# Mutating a minibinder against an archaeal flavodoxin-like protein

The target is a flavodoxin-like domain-containing protein from Archaea, and the sequence used here may be just one domain of it.

Target sequence: MSDSSLLILFGSESGNAEDLASIAEKQAKSQGLSPTVKGMDEIEIGDLAGSKNVLIYCSTWGEGEMPDNAIDLWEAANGDSPPNLEGCNFAICALGDTSYEFFCQSGKDWDGWFEKQGATRVLDRLDCDVEYDDPAAEFTASALSIFASLGGGPQQNPMP

The starting design is a 63-residue minibinder: GFESREAFEEHKREVKAEFQRRLEELRRYFAGLPESEESVREFRRRRDELIREMKEKGLHQII

A model of the two together, with the target as the first chain:
Amino acid sequence: MSDSSLLILFGSESGNAEDLASIAEKQAKSQGLSPTVKGMDEIEIGDLAGSKNVLIYCSTWGEGEMPDNAIDLWEAANGDSPPNLEGCNFAICALGDTSYEFFCQSGKDWDGWFEKQGATRVLDRLDCDVEYDDPAAEFTASALSIFASLGGGPQQNPMP
Amino acid sequence: GFESREAFEEHKREVKAEFQRRLEELRRYFAGLPESEESVREFRRRRDELIREMKEKGLHQII
Repeated sequence: MSDSSLLILFGSESGNAEDLASIAEKQAKSQGLSPTVKGMDEIEIGDLAGSKNVLIYCSTWGEGEMPDNAIDLWEAANGDSPPNLEGCNFAICALGDTSYEFFCQSGKDWDGWFEKQGATRVLDRLDCDVEYDDPAAEFTASALSIFASLGGGPQQNPMP
Repeated sequence: GFESREAFEEHKREVKAEFQRRLEELRRYFAGLPESEESVREFRRRRDELIREMKEKGLHQII
């Protein structure tokens, strides 16, 4: 049960990443996971300690800056007491626009940070361009399948 | 073109504030309509249009 928990975070200026997180929550429930969706402004960096499975959808603003709802969390992440994330599994879907410098920089920053804090990347980060619906849907399906398998694979001891 | 880094940073803040204001207006408009597949599709269309307009004004990444 606790291994089936999934924290889904979104960093979004426009709501695109939030929409993706909402879709992921519905799919996660259908696959037996216990998802919780939070904006990055709805948690503190220390809340990540002890999280088993974390799925992130994050867009990029400006010249590579975090979206508004992720700014305070990112500042805390780079503060004096970042959490140890050993034991945490994570996957990140980043949104950006290849027409601009710093494509998907916010997602790249979070991806590097989670690994630095000891978390295990269970699926390579996806960097989406503006036509993200199909690639993001494929990423979400893959990530949820992996999280579901980590939380409780097939019956391990069906009969004596 | 911008006269300074400070002027560009102020411009980015102004574009963000306008984007947030207009996005909230869009959300309120559609919250007042009966929910339907058509209204969701139209909301996304208008949101995408707003994003494109803000990209042109801001000259920086918005998504």

The site is built mostly from target loops. One carries Glu13 and Ser14, another includes Thr60, Trp61, Gly62 and Glu63, and a third runs from Gly96 through Tyr100 to Cys104. Acidic side chains are plentiful around them. The binder meets this surface with two helices and a C-terminal loop.

All structures and binding outcomes described here are computed, not measured. Each candidate is made from the baseline, meaning the best design so far, and compared with it.

## Phe19 to Trp

Changing binder Phe19 to Trp is predicted to be strongly deleterious. In the starting design, this phenylalanine on the first helix rests against target Glu13, Ser14 and Trp61. With tryptophan, the binder has no reliable placement on the target. The larger ring may not fit that space, though there are no dependable new contacts to confirm it.

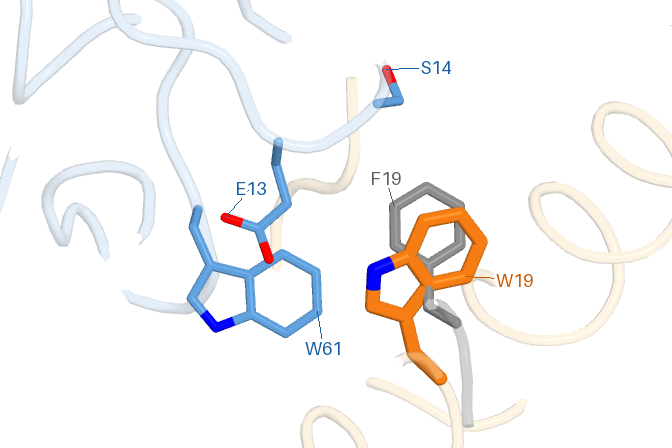
Binder Phe19 to Trp, with the old side chain in gray, the new one in orange, and target Glu13, Ser14 and Trp61 in blue. Dashes in these pictures mark polar contacts in a single prediction; the description keeps to bonds found in a majority of the models.

## Gln61 to Trp

Predicted affinity falls sharply when binder Gln61 becomes Trp. From the C-terminal loop, the glutamine lies against target Thr60 and Tyr100 and hydrogen bonds to the backbone of Asp97 and Phe102, while its own backbone pairs with target Gly62. The candidate yields no trustworthy complex. A bulky indole probably cannot stand in for a slim amide between these loops.

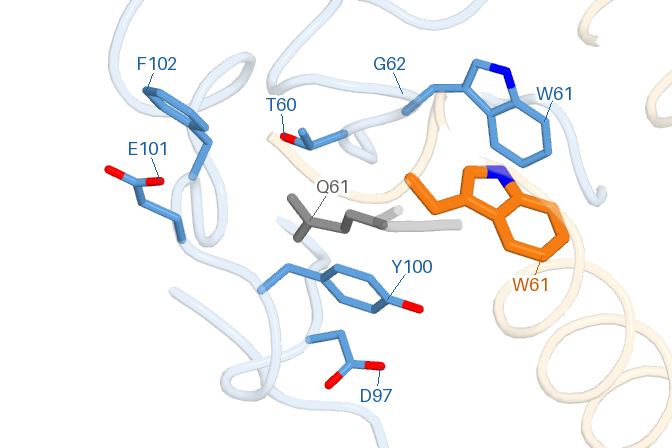
Binder Gln61 to Trp, among target residues including Thr60, Asp97, Tyr100 and Phe102.

## Gln61 to Arg

With binder Gln61 changed to Arg, the candidate is predicted to bind much more weakly. Its position on the target becomes uncertain, so the fate of glutamine's hydrogen bonds cannot be traced. A positive charge might seem suited to an acidic target, but this residue's polar partners are backbone groups, which likely demand a particular length and geometry.

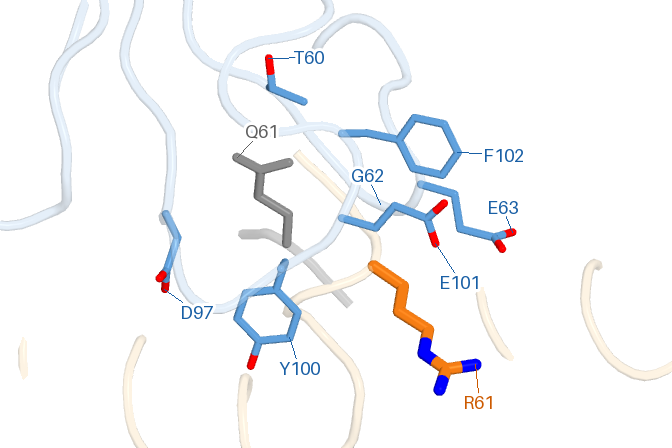
Binder Gln61 to Arg, overlaid on the baseline's pose, near target Thr60, Glu63, Asp97 and Tyr100.

## Gln61 to Leu

Binder Gln61 to Leu is expected to reduce affinity greatly. Leucine is close to glutamine in size, yet no convincing bound arrangement emerges. Its side chain cannot hydrogen bond, which suggests that filling the space beside target Thr60 and Tyr100 is only part of glutamine's job.

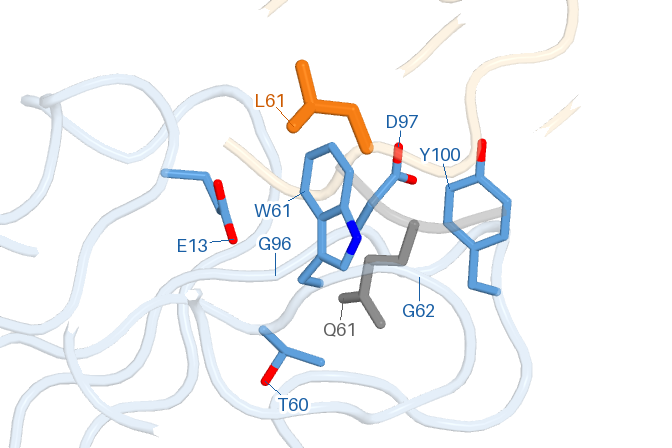
Binder Gln61 to Leu, with target Thr60, Gly62, Gly96, Asp97 and Tyr100.

## Ile62 to Val

Shortening binder Ile62 to Val leaves predicted binding greatly reduced. Both side chains touch target Trp61 from the C-terminal loop, but contacts shift elsewhere. Binder Leu59 gains a contact with target Trp61, binder Ile51 loses its contact with target Ser14, and the backbone of binder Ile63 loses its hydrogen bond to target Ser59. Removing a single methyl group may be enough to reseat the loop.

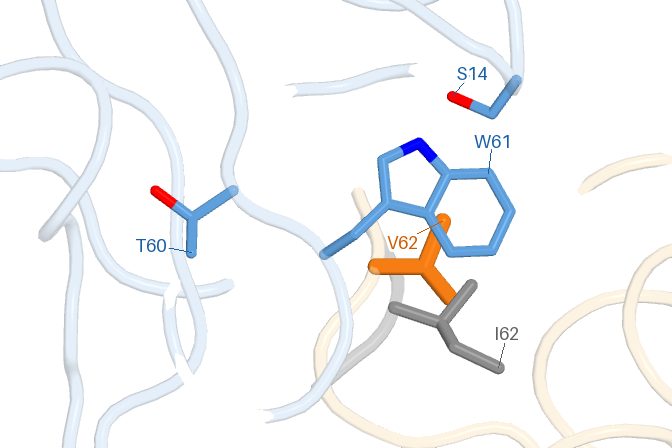
Binder Ile62 to Val beside target Ser14, Thr60 and Trp61.

## Glu9 to Arg

Swapping binder Glu9 to Arg is predicted to be highly deleterious. Glu9, on the first helix, sits near the like charges of target Glu63 and Glu65, so reversing its charge looks attractive on paper. Instead, the candidate cannot be placed with confidence. The contacts do not explain this result.

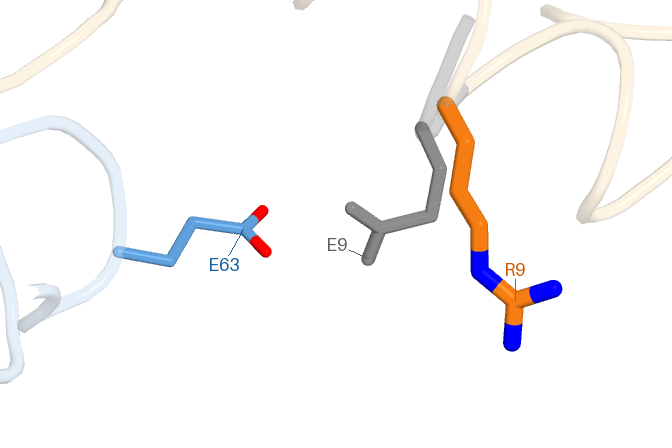
Binder Glu9 to Arg near target Glu63.

## Phe19 to Ala

When binder Phe19 is cut back to Ala, predicted affinity falls steeply. No reliable complex remains, and a methyl group presumably cannot cover target Glu13, Ser14 and Trp61 as the ring does. Together with the tryptophan result, this points to a space that suits phenylalanine's size.

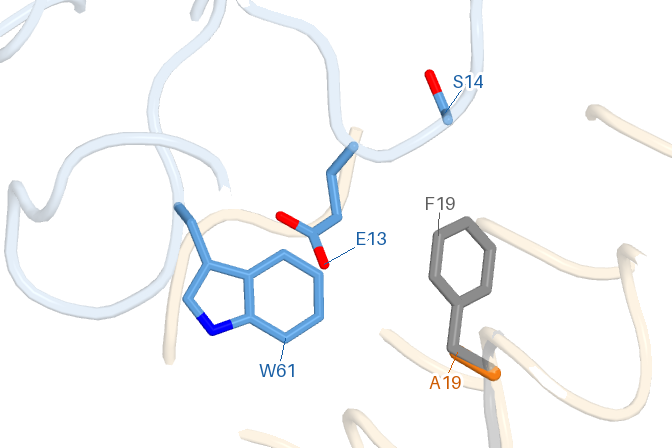
Binder Phe19 to Ala, superimposed on the baseline's pose, with target Glu13, Ser14 and Trp61.

## His60 to Phe

Binder His60 to Phe is expected to enhance affinity. This loop position lies against target Trp61 and Gly62 both before and after the mutation. Since the partners stay the same, the gain may come from the quality of the contact: a phenyl ring is more hydrophobic than an imidazole and less costly to bury against tryptophan. This candidate replaces the starting design as the baseline.

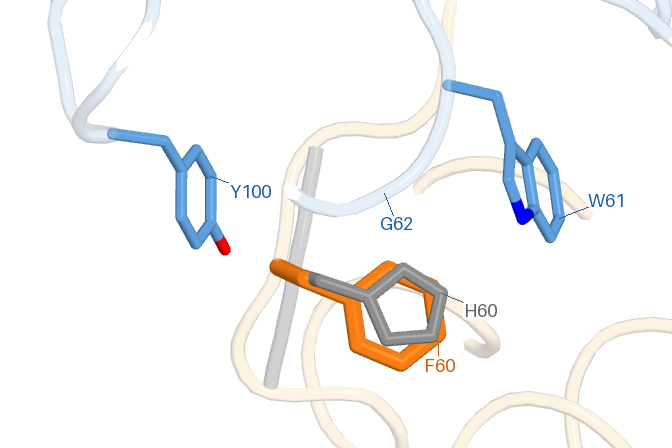
Binder His60 to Phe alongside target Trp61, Gly62 and Tyr100.

## Leu59 to Asn

Mutating binder Leu59 to Asn gives a candidate predicted to bind more tightly. Either residue only grazes target Tyr100, but nearby binder Gln61 gains a hydrogen bond to the backbone of target Glu101. The benefit may therefore be indirect. Asparagine readily adopts turn conformations and could help the loop present its glutamine. The baseline now carries both Asn59 and Phe60.

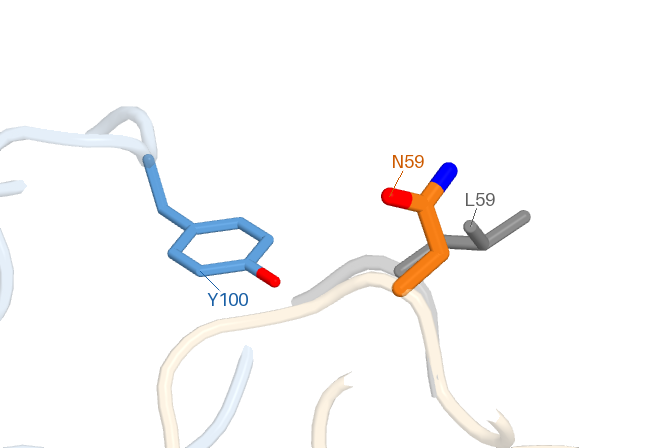
Binder Leu59 to Asn next to target Tyr100.

## Glu9 to Tyr

Predicted binding is reduced by binder Glu9 to Tyr. The mutation removes a negative charge near target Glu63, but tyrosine finds no lasting contact of its own, and binder Lys12 no longer lies against that glutamate. Disturbing the lysine, about one helical turn away, may cost more than relieving the repulsion saves.

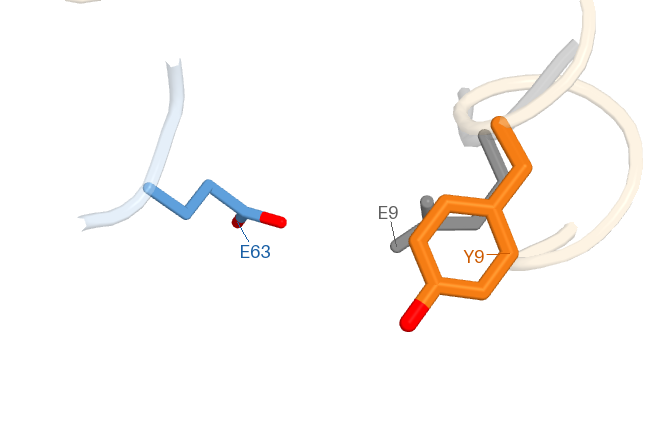
Binder Glu9 to Tyr, shown with target Glu63.

## Ile51 to Met

Binder Ile51 to Met brings a large fall in predicted affinity. Isoleucine on the second helix sits against target Ser14, whereas methionine only brushes Ser14 and Asn16. A new hydrogen bond from binder Arg47 to the backbone of target Ser14 does not make up the difference. The compact, branched side chain probably fits here better than a long, flexible one.

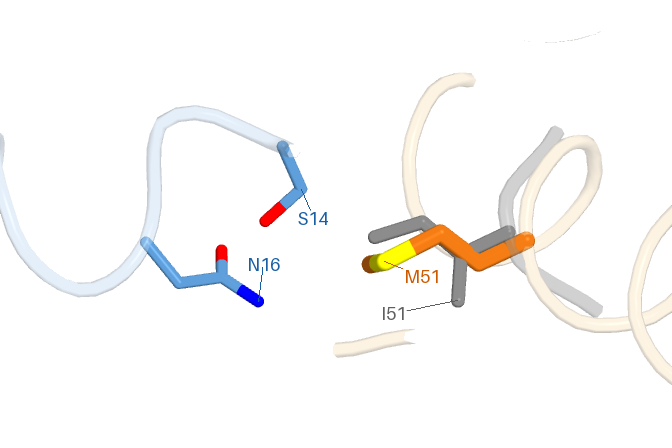
Binder Ile51 to Met near target Ser14 and Asn16.

## Glu9 to His

The candidate with binder Glu9 changed to His is predicted to bind more weakly. Histidine removes the like charge near target Glu63 but makes no consistent contact. Target Glu63 also loses its salt bridge with binder Arg5 and its packing with binder Lys12, although binder Lys16 gains a salt bridge to target Glu13. One reading of all three replacements is that Glu9 helps position its basic neighbors on the helix.

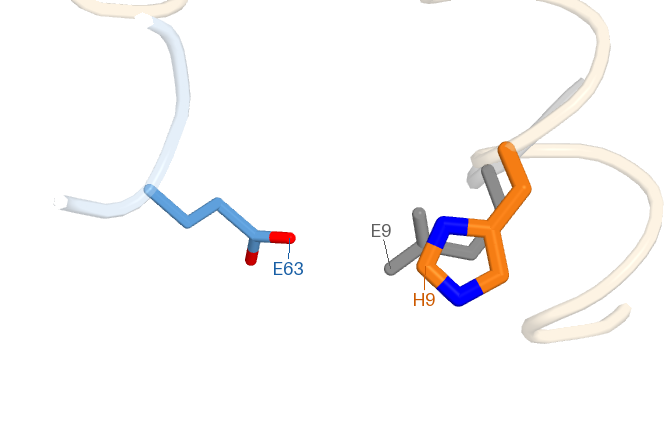
Binder Glu9 to His beside target Glu63.

## Gln61 to His

Replacing binder Gln61 with His is predicted to be deleterious. In the current baseline, glutamine hydrogen bonds to the backbone of target Asp97, Glu101, Phe102 and Cys104. Histidine touches more of the surrounding loops, keeps the backbone pairing with target Gly62 and the bond to Glu101, and adds a bond to the Gly62 backbone. However, the bonds to Asp97, Phe102 and Cys104 disappear. Broader packing apparently cannot replace them.

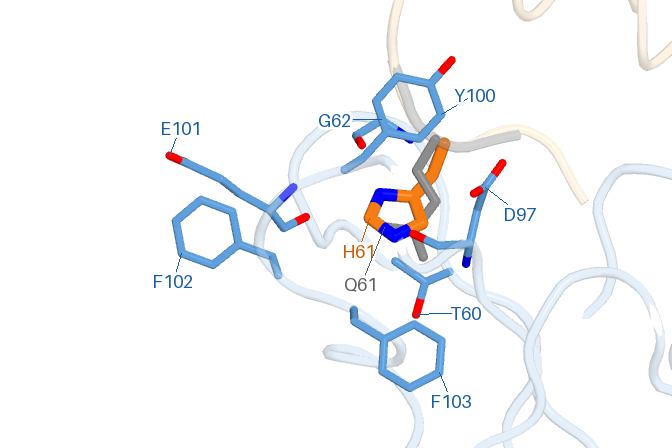
Binder Gln61 to His, with target Thr60, Gly62, Asp97 and Tyr100 through Phe103.

## Gln61 to Phe

Binder Gln61 to Phe is expected to reduce affinity severely. The ring contacts target Thr60, Trp61 and Tyr100, and the backbone pairing with target Gly62 survives, but all of glutamine's side-chain hydrogen bonds are gone.

The changes also spread. Binder Lys12 and Phe19 lose their packing against target Glu63 and Trp61, respectively, and binder Arg47 takes over from Arg27 in bonding to the backbone of target Ser14. Phenylalanine may fare worse than histidine because its ring retains none of the polar network.

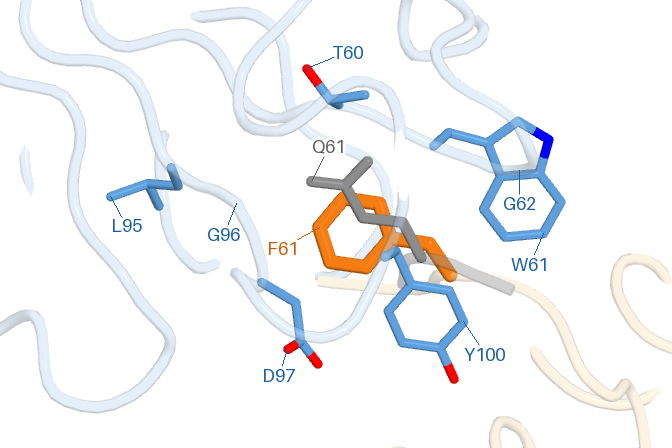
Binder Gln61 to Phe, among target residues including Thr60, Trp61, Gly62 and Tyr100.

## Lys12 to Gln

Predicted affinity falls with binder Lys12 to Gln. The lysine, on the first helix, lies against target Glu63 and forms salt bridges with Glu63 and Glu65. Glutamine makes only glancing contact with target Gly62 and Glu63. Binder Glu9 is no longer close to target Glu63, but binder Gln61 loses its bond to target Glu101. Losing a positive charge at this acidic patch is the likeliest cause.

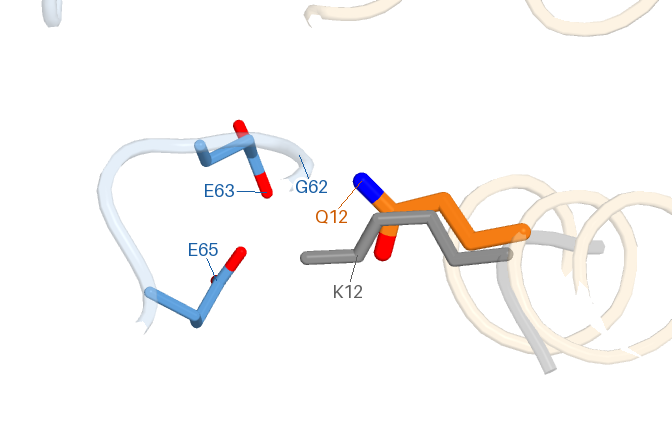
Binder Lys12 to Gln near target Gly62, Glu63 and Glu65.

## Phe8 to Ile

Changing binder Phe8 to Ile is predicted to be roughly neutral. The ring reaches from the first helix to target Glu63, which isoleucine scarcely touches. That contact seems to contribute little, as is plausible for a hydrophobic group beside a charged one. The baseline keeps Phe8.

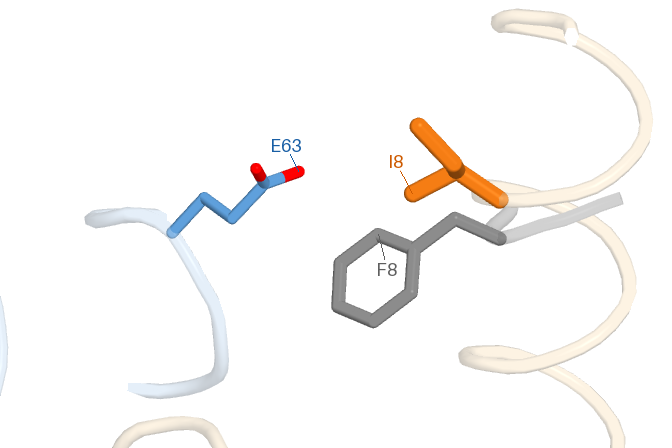
Binder Phe8 to Ile next to target Glu63.

## Ile63 to Lys

With binder Ile63 mutated to Lys, predicted binding is far weaker. This terminal isoleucine nestles against target Leu95, Gly96, Val130 and Tyr132. Lysine keeps the backbone hydrogen bond to target Ser59 and most of the packing, but trades contact with Val130 for contact with Ser59. Binder Arg27 also loses its bond to the backbone of target Ser14. A charged side chain is probably a poor match for this largely hydrophobic patch, however acidic the wider surface.

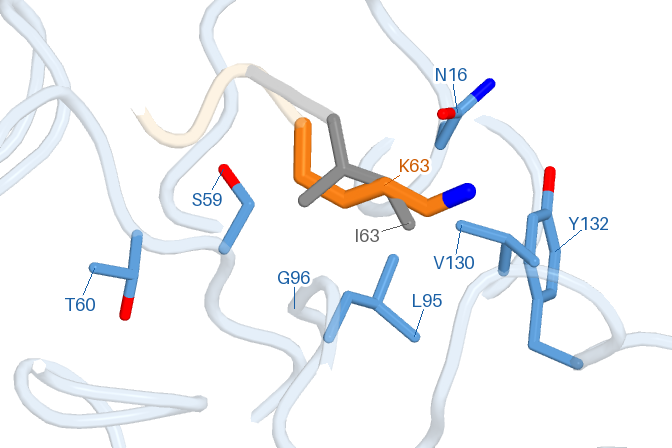
Binder Ile63 to Lys, with target Ser59, Leu95, Gly96, Val130 and Tyr132.

## The final design

The best design combines His60 to Phe with Leu59 to Asn: GFESREAFEEHKREVKAEFQRRLEELRRYFAGLPESEESVREFRRRRDELIREMKEKGNFQII

It is predicted to bind much more tightly than the starting design, and its interface is modelled with confidence.

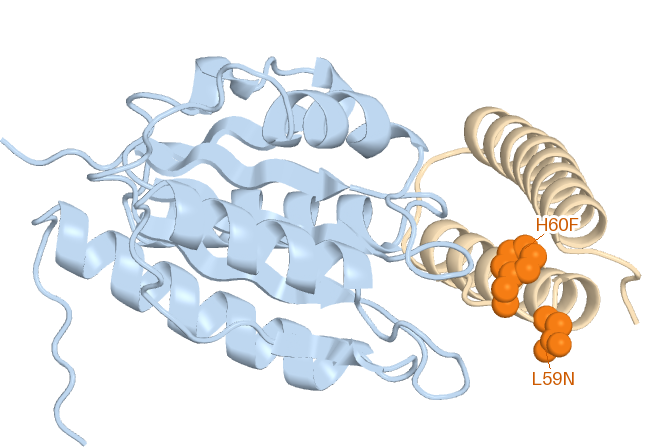
The final complex, with the target in pale blue, the binder in pale orange, and the mutated side chains Asn59 and Phe60 as orange spheres.

## What this target wants from a binder

The predictions favor a closely fitted C-terminal loop built around binder Gln61, whose amide bonds to the target backbone between Asp97 and Cys104. None of the aromatic, aliphatic or basic replacements tried matches it. Around it, they favor Phe60 and Ile62 against target Trp61, hydrophobic Ile63 against target Leu95 and Val130, and Asn59, possibly for the shape it gives the loop.

On the binder's helices, Phe19 and branched Ile51 are preferred over target Ser14, and positive Lys12 is preferred beside target Glu63 and Glu65. Binder Lys16, Arg44, Arg47 and Lys55 form further salt bridges, though no mutation tests them. Position 8 tolerates isoleucine.

The predictions argue against resizing binder Phe19, shortening Ile62 or putting methionine at position 51. They also discourage adding positive charge simply because the target is acidic: at binder positions 9, 61 and 63, it sharply lowers predicted affinity. Even Glu9, which looks like a charge clash, is favored over every replacement tried.